Side-chain replacements in a nanobody modelled against an Arm DNA-binding domain-containing protein

The target was an Arm DNA-binding domain-containing protein from Bacteroidales, represented by this sequence: MATIKVKFRASSVEMKEGSLYYQVIHNRLARQVHTGYKLFPSEWDAGISEIVMDSGTEGGRRNYLLSVKTALAENLSRLRSIIAQQGCF

The starting binder was a nanobody, numbered sequentially rather than by an antibody scheme: DVQLVESGGGLVNPGGSLRLSCAASGRTFSIKYMGWFRQAPGKEREFVVAINSGGSTHDAVSLEGRFTISRDNAKNTVYLQINSLRPEDTAVYYCASTQFELDDPAGQMILYEYWGQGTLVTVSS

In silico complex, binder last:
């Protein structure tokens, strides 16, 4: 059985965006799939694993974050589907 | 969807060379990795080599550099060059692809979405 979680890795450079990735745990080993999406740490809630937007998030940044949220969900579903198909072999 | 078709397998003498081809069609623009796997009789399918869309390659260290992947983007085709063939290289060779940017293309076989039918390579003893 494999499980997939969305994770965020903050940049070591202060004030720089960090990276979103999928953590895939299969056969008790954790491996990663890169998304290419970047967030500031204030835009990620690690406790619930969700992108967050506050009242100060408007315009183009809000549109970007909404698009990332949509793409994350779509790709997560696709990854889970691939694993389910392979698990039937 | 992506379709993969392997060709080029056959019977070869030890020490010989062989080039396998894998032609991709369909949604080829989405491919992030293409790779070669093999399955010898009675053994599990194992990773051979992969290439990402940027041209970086990853190979199994145990194969001692005898297996080289290359890509022809104009033809949406990857090639597997096998040199210094040994009887232990006898296997069905499979081409596989994924749209995901894998951190470990060798260890994440479960995430390869599309697979070819396989092509048999037999090295005479």
């Amino acid at each position: 059985m494999a499980t997939i979680k969305v994770k965020f890795r903050a940049s070591s450079v202060e004030m720089k965006e960090g990276s979103l990735y999928y953590q895939v745990i299969h056969n008790r080993l954790a491996r990663q799939v890169h998304t290419g999406y970047k967030l500031f740490p204030s835009e990620w809630d690690a406790g619930i694993s969700e992108i967050v937007m506050d009242s100060g998030t408007e315009g183009g940044r809000r549109n970007y974050l909404l698009s990332v949220k949509t793409a994350l969900a779509e790709n997560l579903s696709r990854l889970r589907s691939i694993i389910a198909q392979q698990g039937c072999f | 969807d992506v379709q993969l078709v392997e060709s080029g397998g056959g019977l070869v003498n030890p020490g010989g060379s062989l080039r396998l081809s894998c032609a991709a069609s369909g949604r080829t623009f989405s491919i992030k990795y293409m790779g070669w796997f093999r399955q010898a009789p009675g053994k599990e399918r194992e990773f051979v080599v992969a290439i990402n869309s940027g041209g970086s390659t990853h190979d199994a260290v145990s194969l001692e550099g005898r297996f080289t992947i290359s890509r022809d983007n104009a033809k949406n085709t990857v090639y597997l060059q096998i040199n210094s063939l040994r009887p232990e290289d006898t296997a069905v060779y499979y081409c596989a692809s994924t749209q995901f940017e894998l951190d470990d293309p060798a260890g994440q076989m479960i995430l390869y979405e599309y697979w070819g039918q396989g092509t048999l390579v037999t090295v005479s003893s």

Every structure and every effect on binding described here came from computation, not experiment.

The first trial combined D103P and G107M in the binder's CDR3 loop, and computed binding went down sharply. D103 had formed a backbone-to-backbone hydrogen bond with target Q32 and a side-chain hydrogen bond to target H34, both on a strand, whereas G107 had only grazed target R31. The variant could not be placed reliably on the target. Proline lacks a backbone amide hydrogen and may have disrupted the strand pairing, although the two replacements were not tested separately.

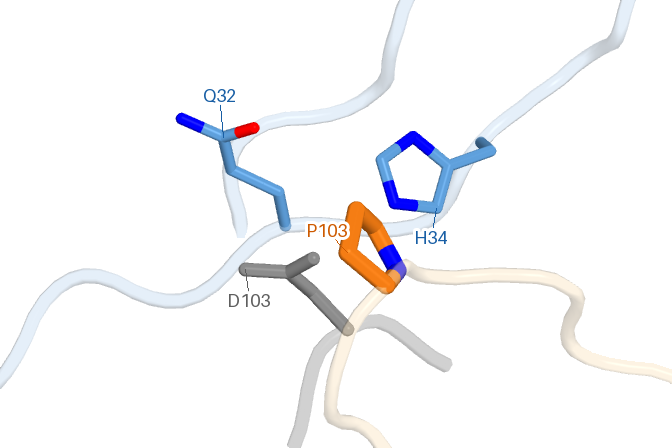
D103P overlaid on the earlier design's pose, with the old side chain in gray, the new one in orange, and target Q32 and H34 in blue. Dashes in these pictures mark polar contacts in a single prediction; the text goes by what most predictions agree on, which may be fewer bonds.

The second trial made D103L alone in the starting design, and it was predicted to weaken binding greatly. Leucine kept the backbone bond with target Q32 and still lay against Q32 and H34, but its side chain could not hydrogen bond. Binder D104 and Q108 lost their packing against target R31, and Q108 lost its bond to the target backbone. A new contact between binder L111 and target I82 apparently did not make up for the disturbance of this polar patch.

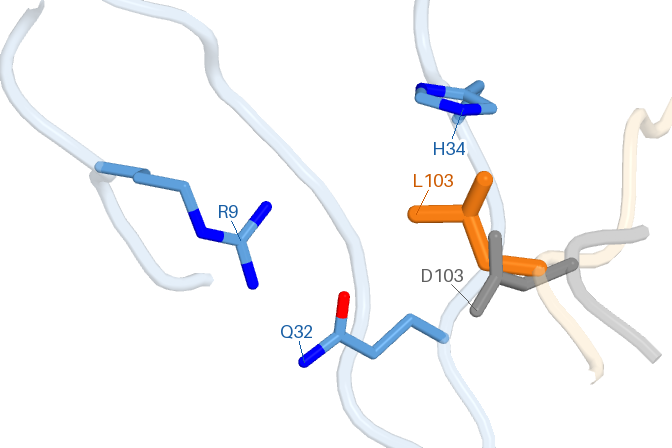
D103L beside target R9, Q32 and H34.

D103H came next and was predicted to diminish binding severely. No dependable model of the complex emerged. Histidine can form hydrogen bonds, so that ability alone seemed insufficient beside target Q32 and H34, where a bulky ring may have been a poor substitute for aspartate.

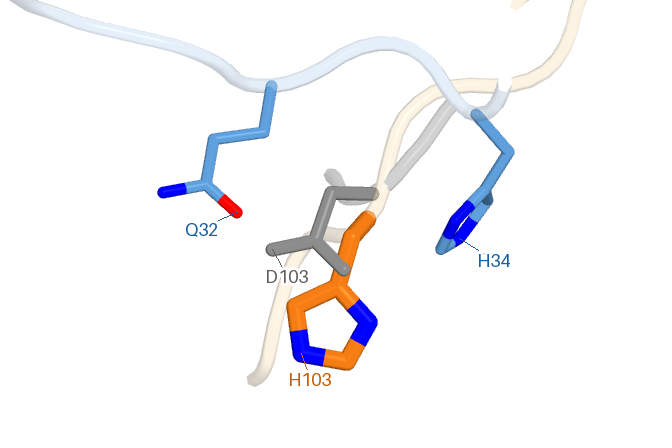
D103H with target Q32 and H34.

With D104Y, one position along the binder loop, computed binding fell steeply. D104 had rested against target R31 and formed a salt bridge with it, a charge pairing that neutral tyrosine cannot supply. This loss was a plausible cause, although the variant's position on the target was too uncertain to show its contacts.

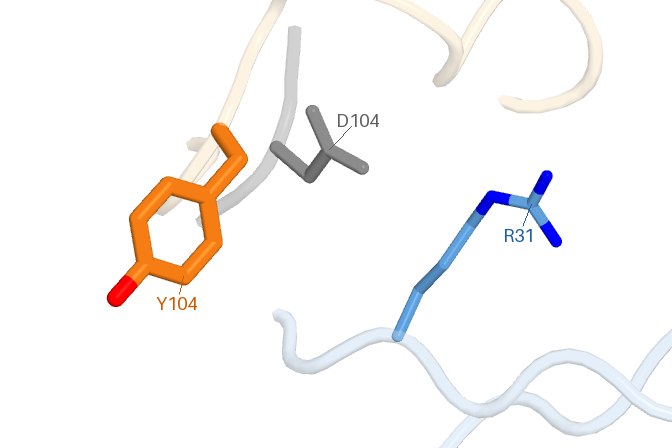
D104Y and target R31.

The fifth trial paired D104Y with H58Y in CDR2, and computed binding again went far down relative to the starting design. Binder position 58 had no stable contact with the target as either residue. Y104 lay against target R31 without the salt bridge, and binder L111 lost contact with target L79. Together, the two D104Y trials suggested that touching the arginine was no substitute for matching its charge.

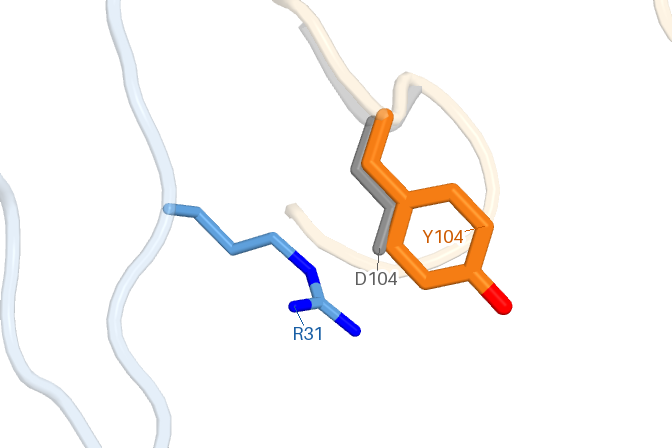
D104Y in the fifth trial, next to target R31.

The replacement Q108V was predicted to weaken binding substantially. Binder Q108 had leaned on target R31 while hydrogen bonding to the backbone of target Q32. Valine is shorter and has no polar group, so it probably could not maintain that arrangement, but the modelling gave no trustworthy complex in which to check.

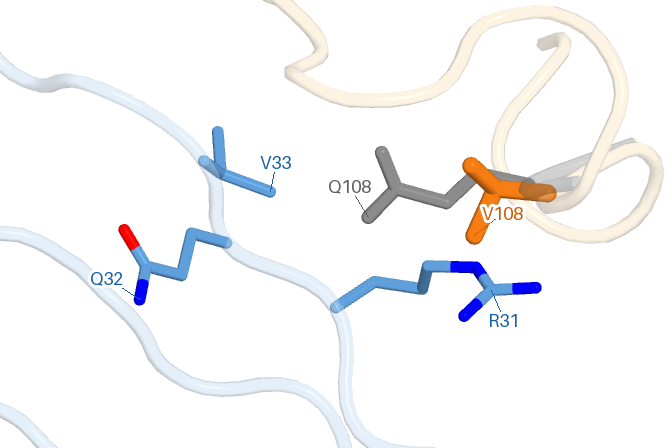
Q108V near target R31, Q32 and V33.

The seventh trial introduced E101D and D103S together, and the pair was predicted to boost binding. Binder D101 kept the backbone pairing and packing that glutamate had made with target H34. S103 preserved the backbone pairing with target Q32, while its side chain bonded to the backbone of Q32 in place of the aspartate's bond to H34. This additional tie to the strand's backbone may have helped, but neither replacement could be credited alone. Both were carried forward in what became the current lead.

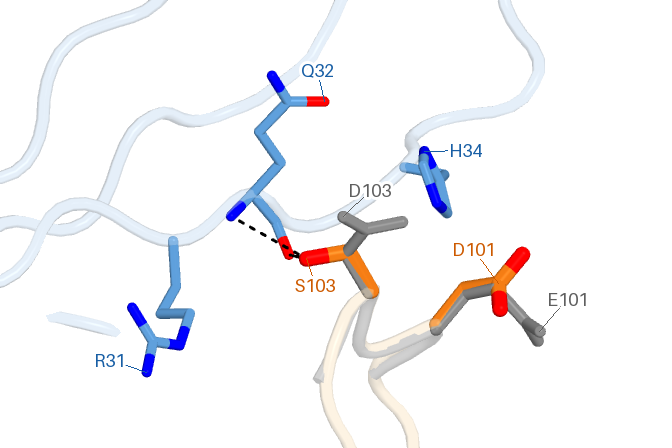
E101D and D103S alongside target R31, Q32 and H34.

When L102D was made in that lead, computed binding dropped a long way. Binder L102 had only brushed target Q32, V33 and H34, and the variant had no reliable placement, so direct contacts did not explain the size of the effect. An extra negative charge between the two strand-pairing residues may have unsettled the loop.

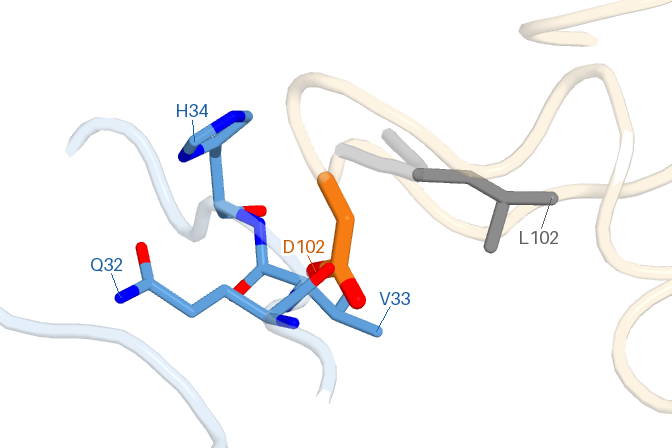
L102D superimposed on the earlier design's pose, with target Q32, V33 and H34.

Q99W and D101L, tried together, were predicted to diminish binding greatly. Binder Q99 had sat at the fringe of target N75 and R78 on the helix, and D101 had paired with target H34. The new contacts could not be established with confidence. Crowding by tryptophan or the loss of an acidic side chain at 101 could each have been responsible.

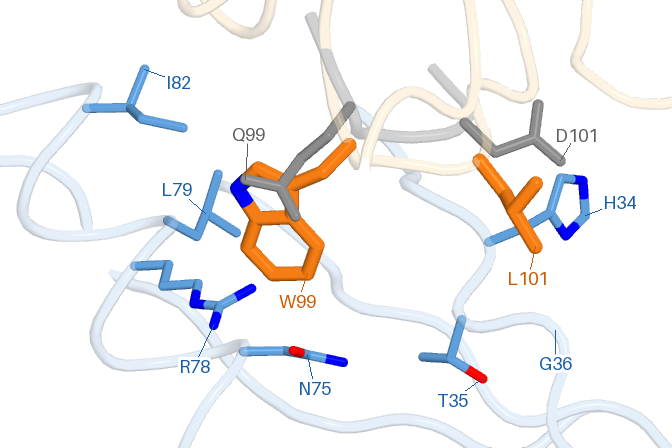
Q99W and D101L with target residues including H34, N75 and R78.

The tenth trial, S103E, was predicted to strengthen binding. Like serine, glutamate was modelled with both backbone and side-chain hydrogen bonds to the backbone of target Q32, although it no longer packed against target H34. These contacts did not readily account for the gain. One possibility was that a long, flexible acidic side chain suited the positive surroundings of target R31. E103 joined D101 in the current lead.

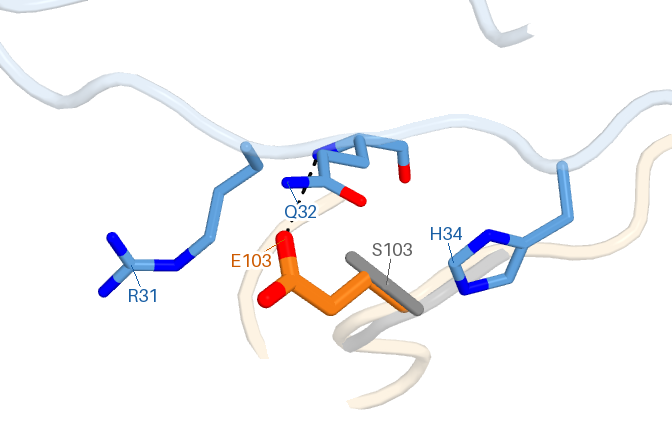
S103E beside target R31, Q32 and H34.

E113N, further along CDR3, sent computed binding sharply down. In the current lead, binder E113 formed a salt bridge with target R78 and lay against target I82. The shorter, neutral asparagine retained only the I82 contact, and binder F100 also lost touch with target N75. The salt bridge therefore appeared to help seat the loop on the helix.

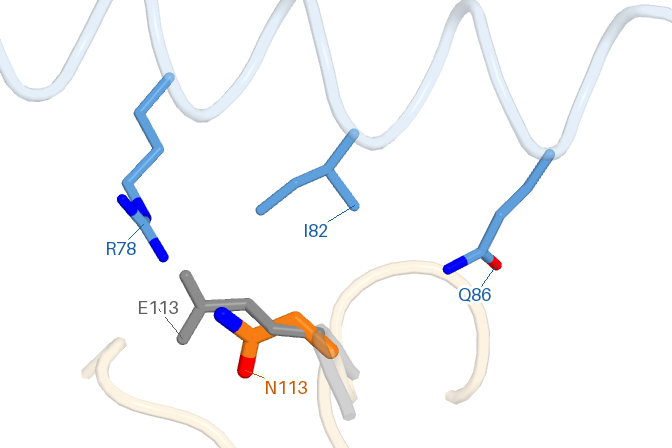
E113N facing target R78, I82 and Q86.

After I110L, computed binding was essentially unchanged. Leucine touched target H26, I83 and Q86 just as isoleucine had, suggesting that this site between strand and helix tolerated either branching pattern in a hydrophobic side chain of that size. The current lead kept I110.

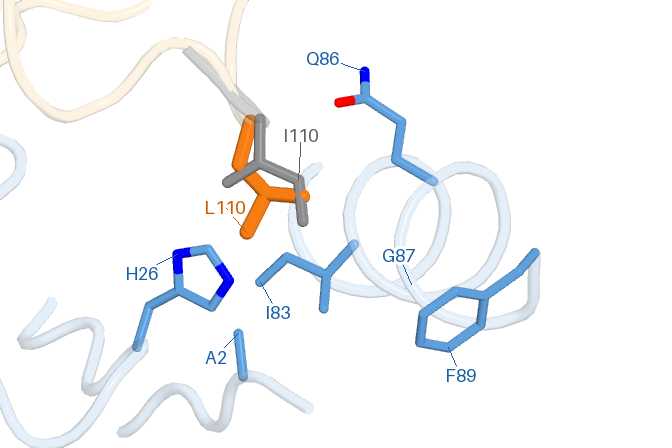
I110L among target residues including H26, I83 and Q86.

At the same position, I110Y was predicted to boost binding. Tyrosine maintained contact with target H26 and I83 and reached target V24, while giving up target Q86. The backbone of binder Y112 also lost its hydrogen bond to Q86. The aromatic ring probably covered the largely nonpolar surface between strand and helix well enough to outweigh these losses. The current lead now carried D101, E103 and Y110.

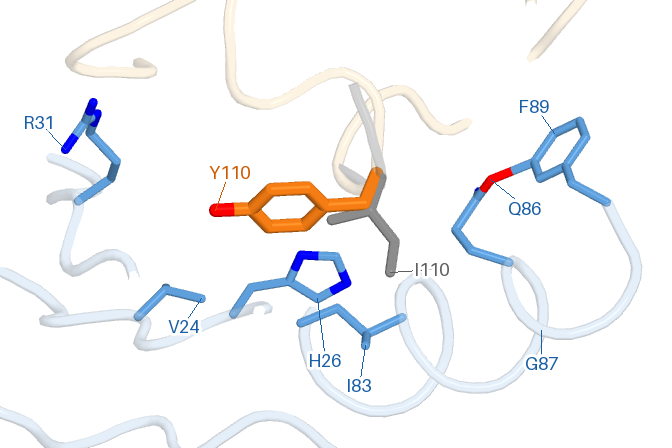
I110Y with target residues including V24, H26, I83 and Q86.

The fourteenth trial combined L102Y and Y112F, which were predicted to weaken binding by a wide margin. Binder Y102 settled against target V33, which leucine had scarcely reached, and F112 remained as peripheral to target I82 and Q86 as tyrosine had been. Binder E103 gained contact with target H34 but lost its side-chain bond to the backbone of target Q32, and binder L111 parted from target L79. A larger residue at 102 may have shifted the loop, though an effect of Y112F could not be excluded.

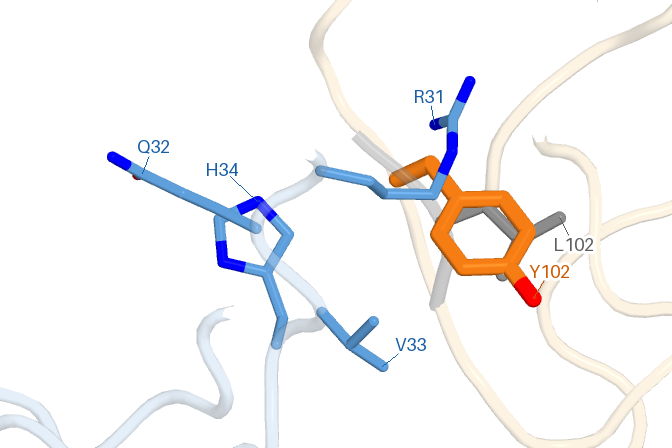
L102Y along target R31, Q32, V33 and H34.

Computed binding also went down steeply with E103L. In the current lead, the glutamate lay against target R31 and Q32 and hydrogen bonded to the Q32 backbone. The leucine variant yielded no convincing bound arrangement. As with D103L, the result suggested that a hydrocarbon side chain was ill suited to this polar strand edge.

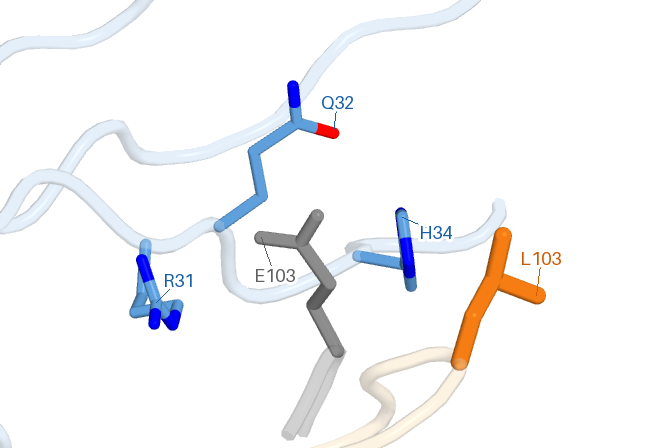
E103L laid onto the earlier design's pose, near target R31, Q32 and H34.

The next replacement, Q108D, was predicted to diminish binding severely. Aspartate added a salt bridge to the glutamine's contact with target R31, and there were new contacts on the helix, from binder Y110 to target Q86 and from binder E113 and Y114 to target R78. However, binder D101 lost its backbone pairing and packing with target H34, and binder E103 lost its backbone pairing with target Q32. The loop seemed to have traded its alignment with the strand for less valuable interactions.

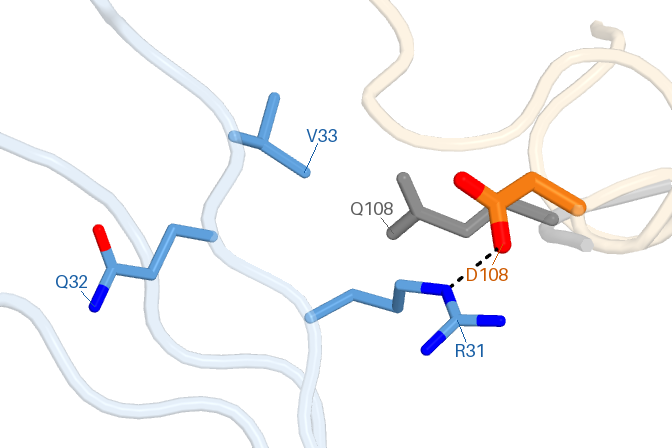
Q108D next to target R31, Q32 and V33.

With Y110W, computed binding fell far below that of the current lead. Tryptophan still touched target V24, but it met target R31 and V33 in place of H26 and I83. The larger ring system apparently could not sit where tyrosine had, and so it contacted only strand residues and no longer spanned the gap to the helix.

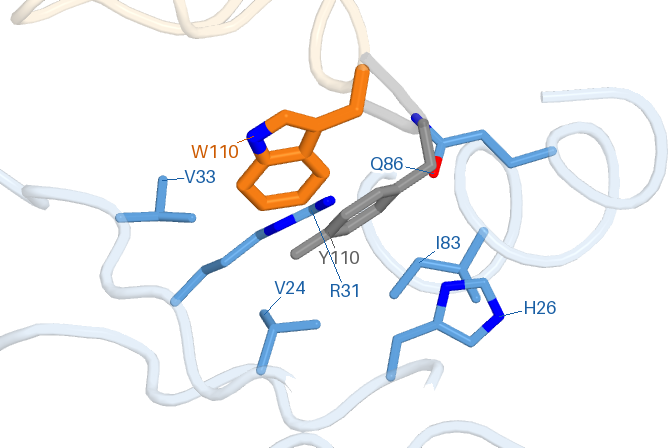
Y110W amid target V24, H26, R31, V33, I83 and Q86.

Y110R was likewise predicted to weaken binding greatly. Arginine lay against target H26 and hydrogen bonded to it, and its backbone bonded to target Q86, but the tyrosine's contacts with target V24 and I83 disappeared. Polar bonds seemed a poor exchange for hydrophobic packing at this site.

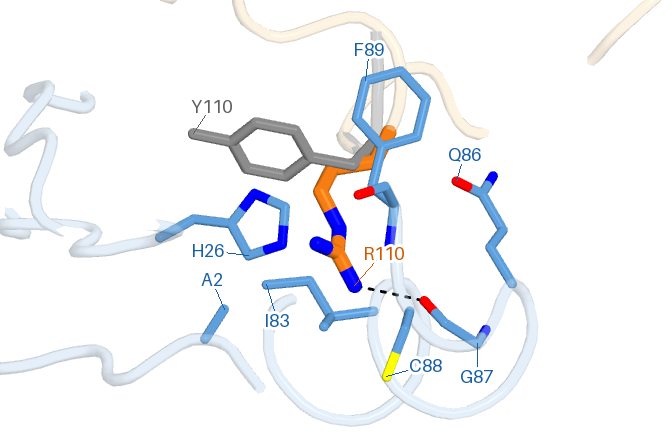
Y110R with target residues including H26, I83 and Q86.

The best design overall was thus the lead from the thirteenth trial, which carried E101D, D103E and I110Y relative to the start and was predicted to bind far more strongly. Its sequence was: DVQLVESGGGLVNPGGSLRLSCAASGRTFSIKYMGWFRQAPGKEREFVVAINSGGSTHDAVSLEGRFTISRDNAKNTVYLQINSLRPEDTAVYYCASTQFDLEDPAGQMYLYEYWGQGTLVTVSS

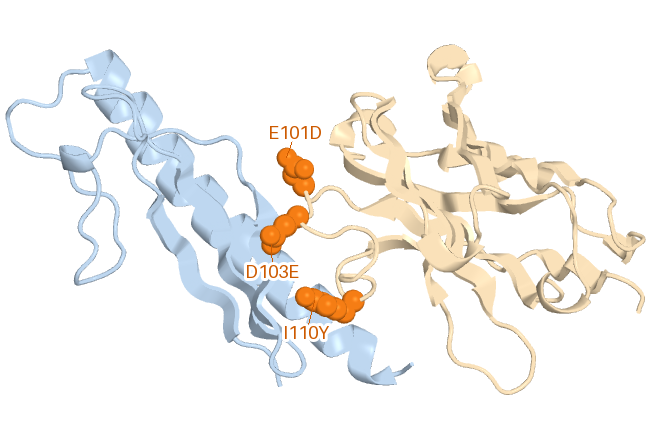
The whole final complex, with the target in pale blue, the binder in pale orange, and the side chains changed by E101D, D103E and I110Y as orange spheres.

Taken together, the predictions favored a CDR3 loop that paired with the target's strand while also covering its helix. On the strand, binder positions 101 and 103 bonded through their backbones to target H34 and Q32, respectively. Every lead had an acidic residue at 101, and position 103 did best with glutamate, with aspartate and serine also accommodated. Acidic residues were favored at binder 104 and 113, opposite target R31 and R78, and the best design kept L102 and Q108, with Y114 adding a hydrogen bond to target R78.

The hydrophobic part of the modelled interface rested on binder F100, against target V33 and the helix from N75 to I82, and on binder L111, against target L79 and I83, although neither was varied. Binder position 110 called for a side chain that touched both target H26 and I83, ideally tyrosine, which also reached target V24. The predictions disfavored tryptophan or arginine at 110, leucine or histidine at 103, aspartate at 102, valine or aspartate at 108, and removal of either salt bridge. They also argued against gaining a new contact, even a well-matched charge pair, at the expense of backbone pairing with the strand.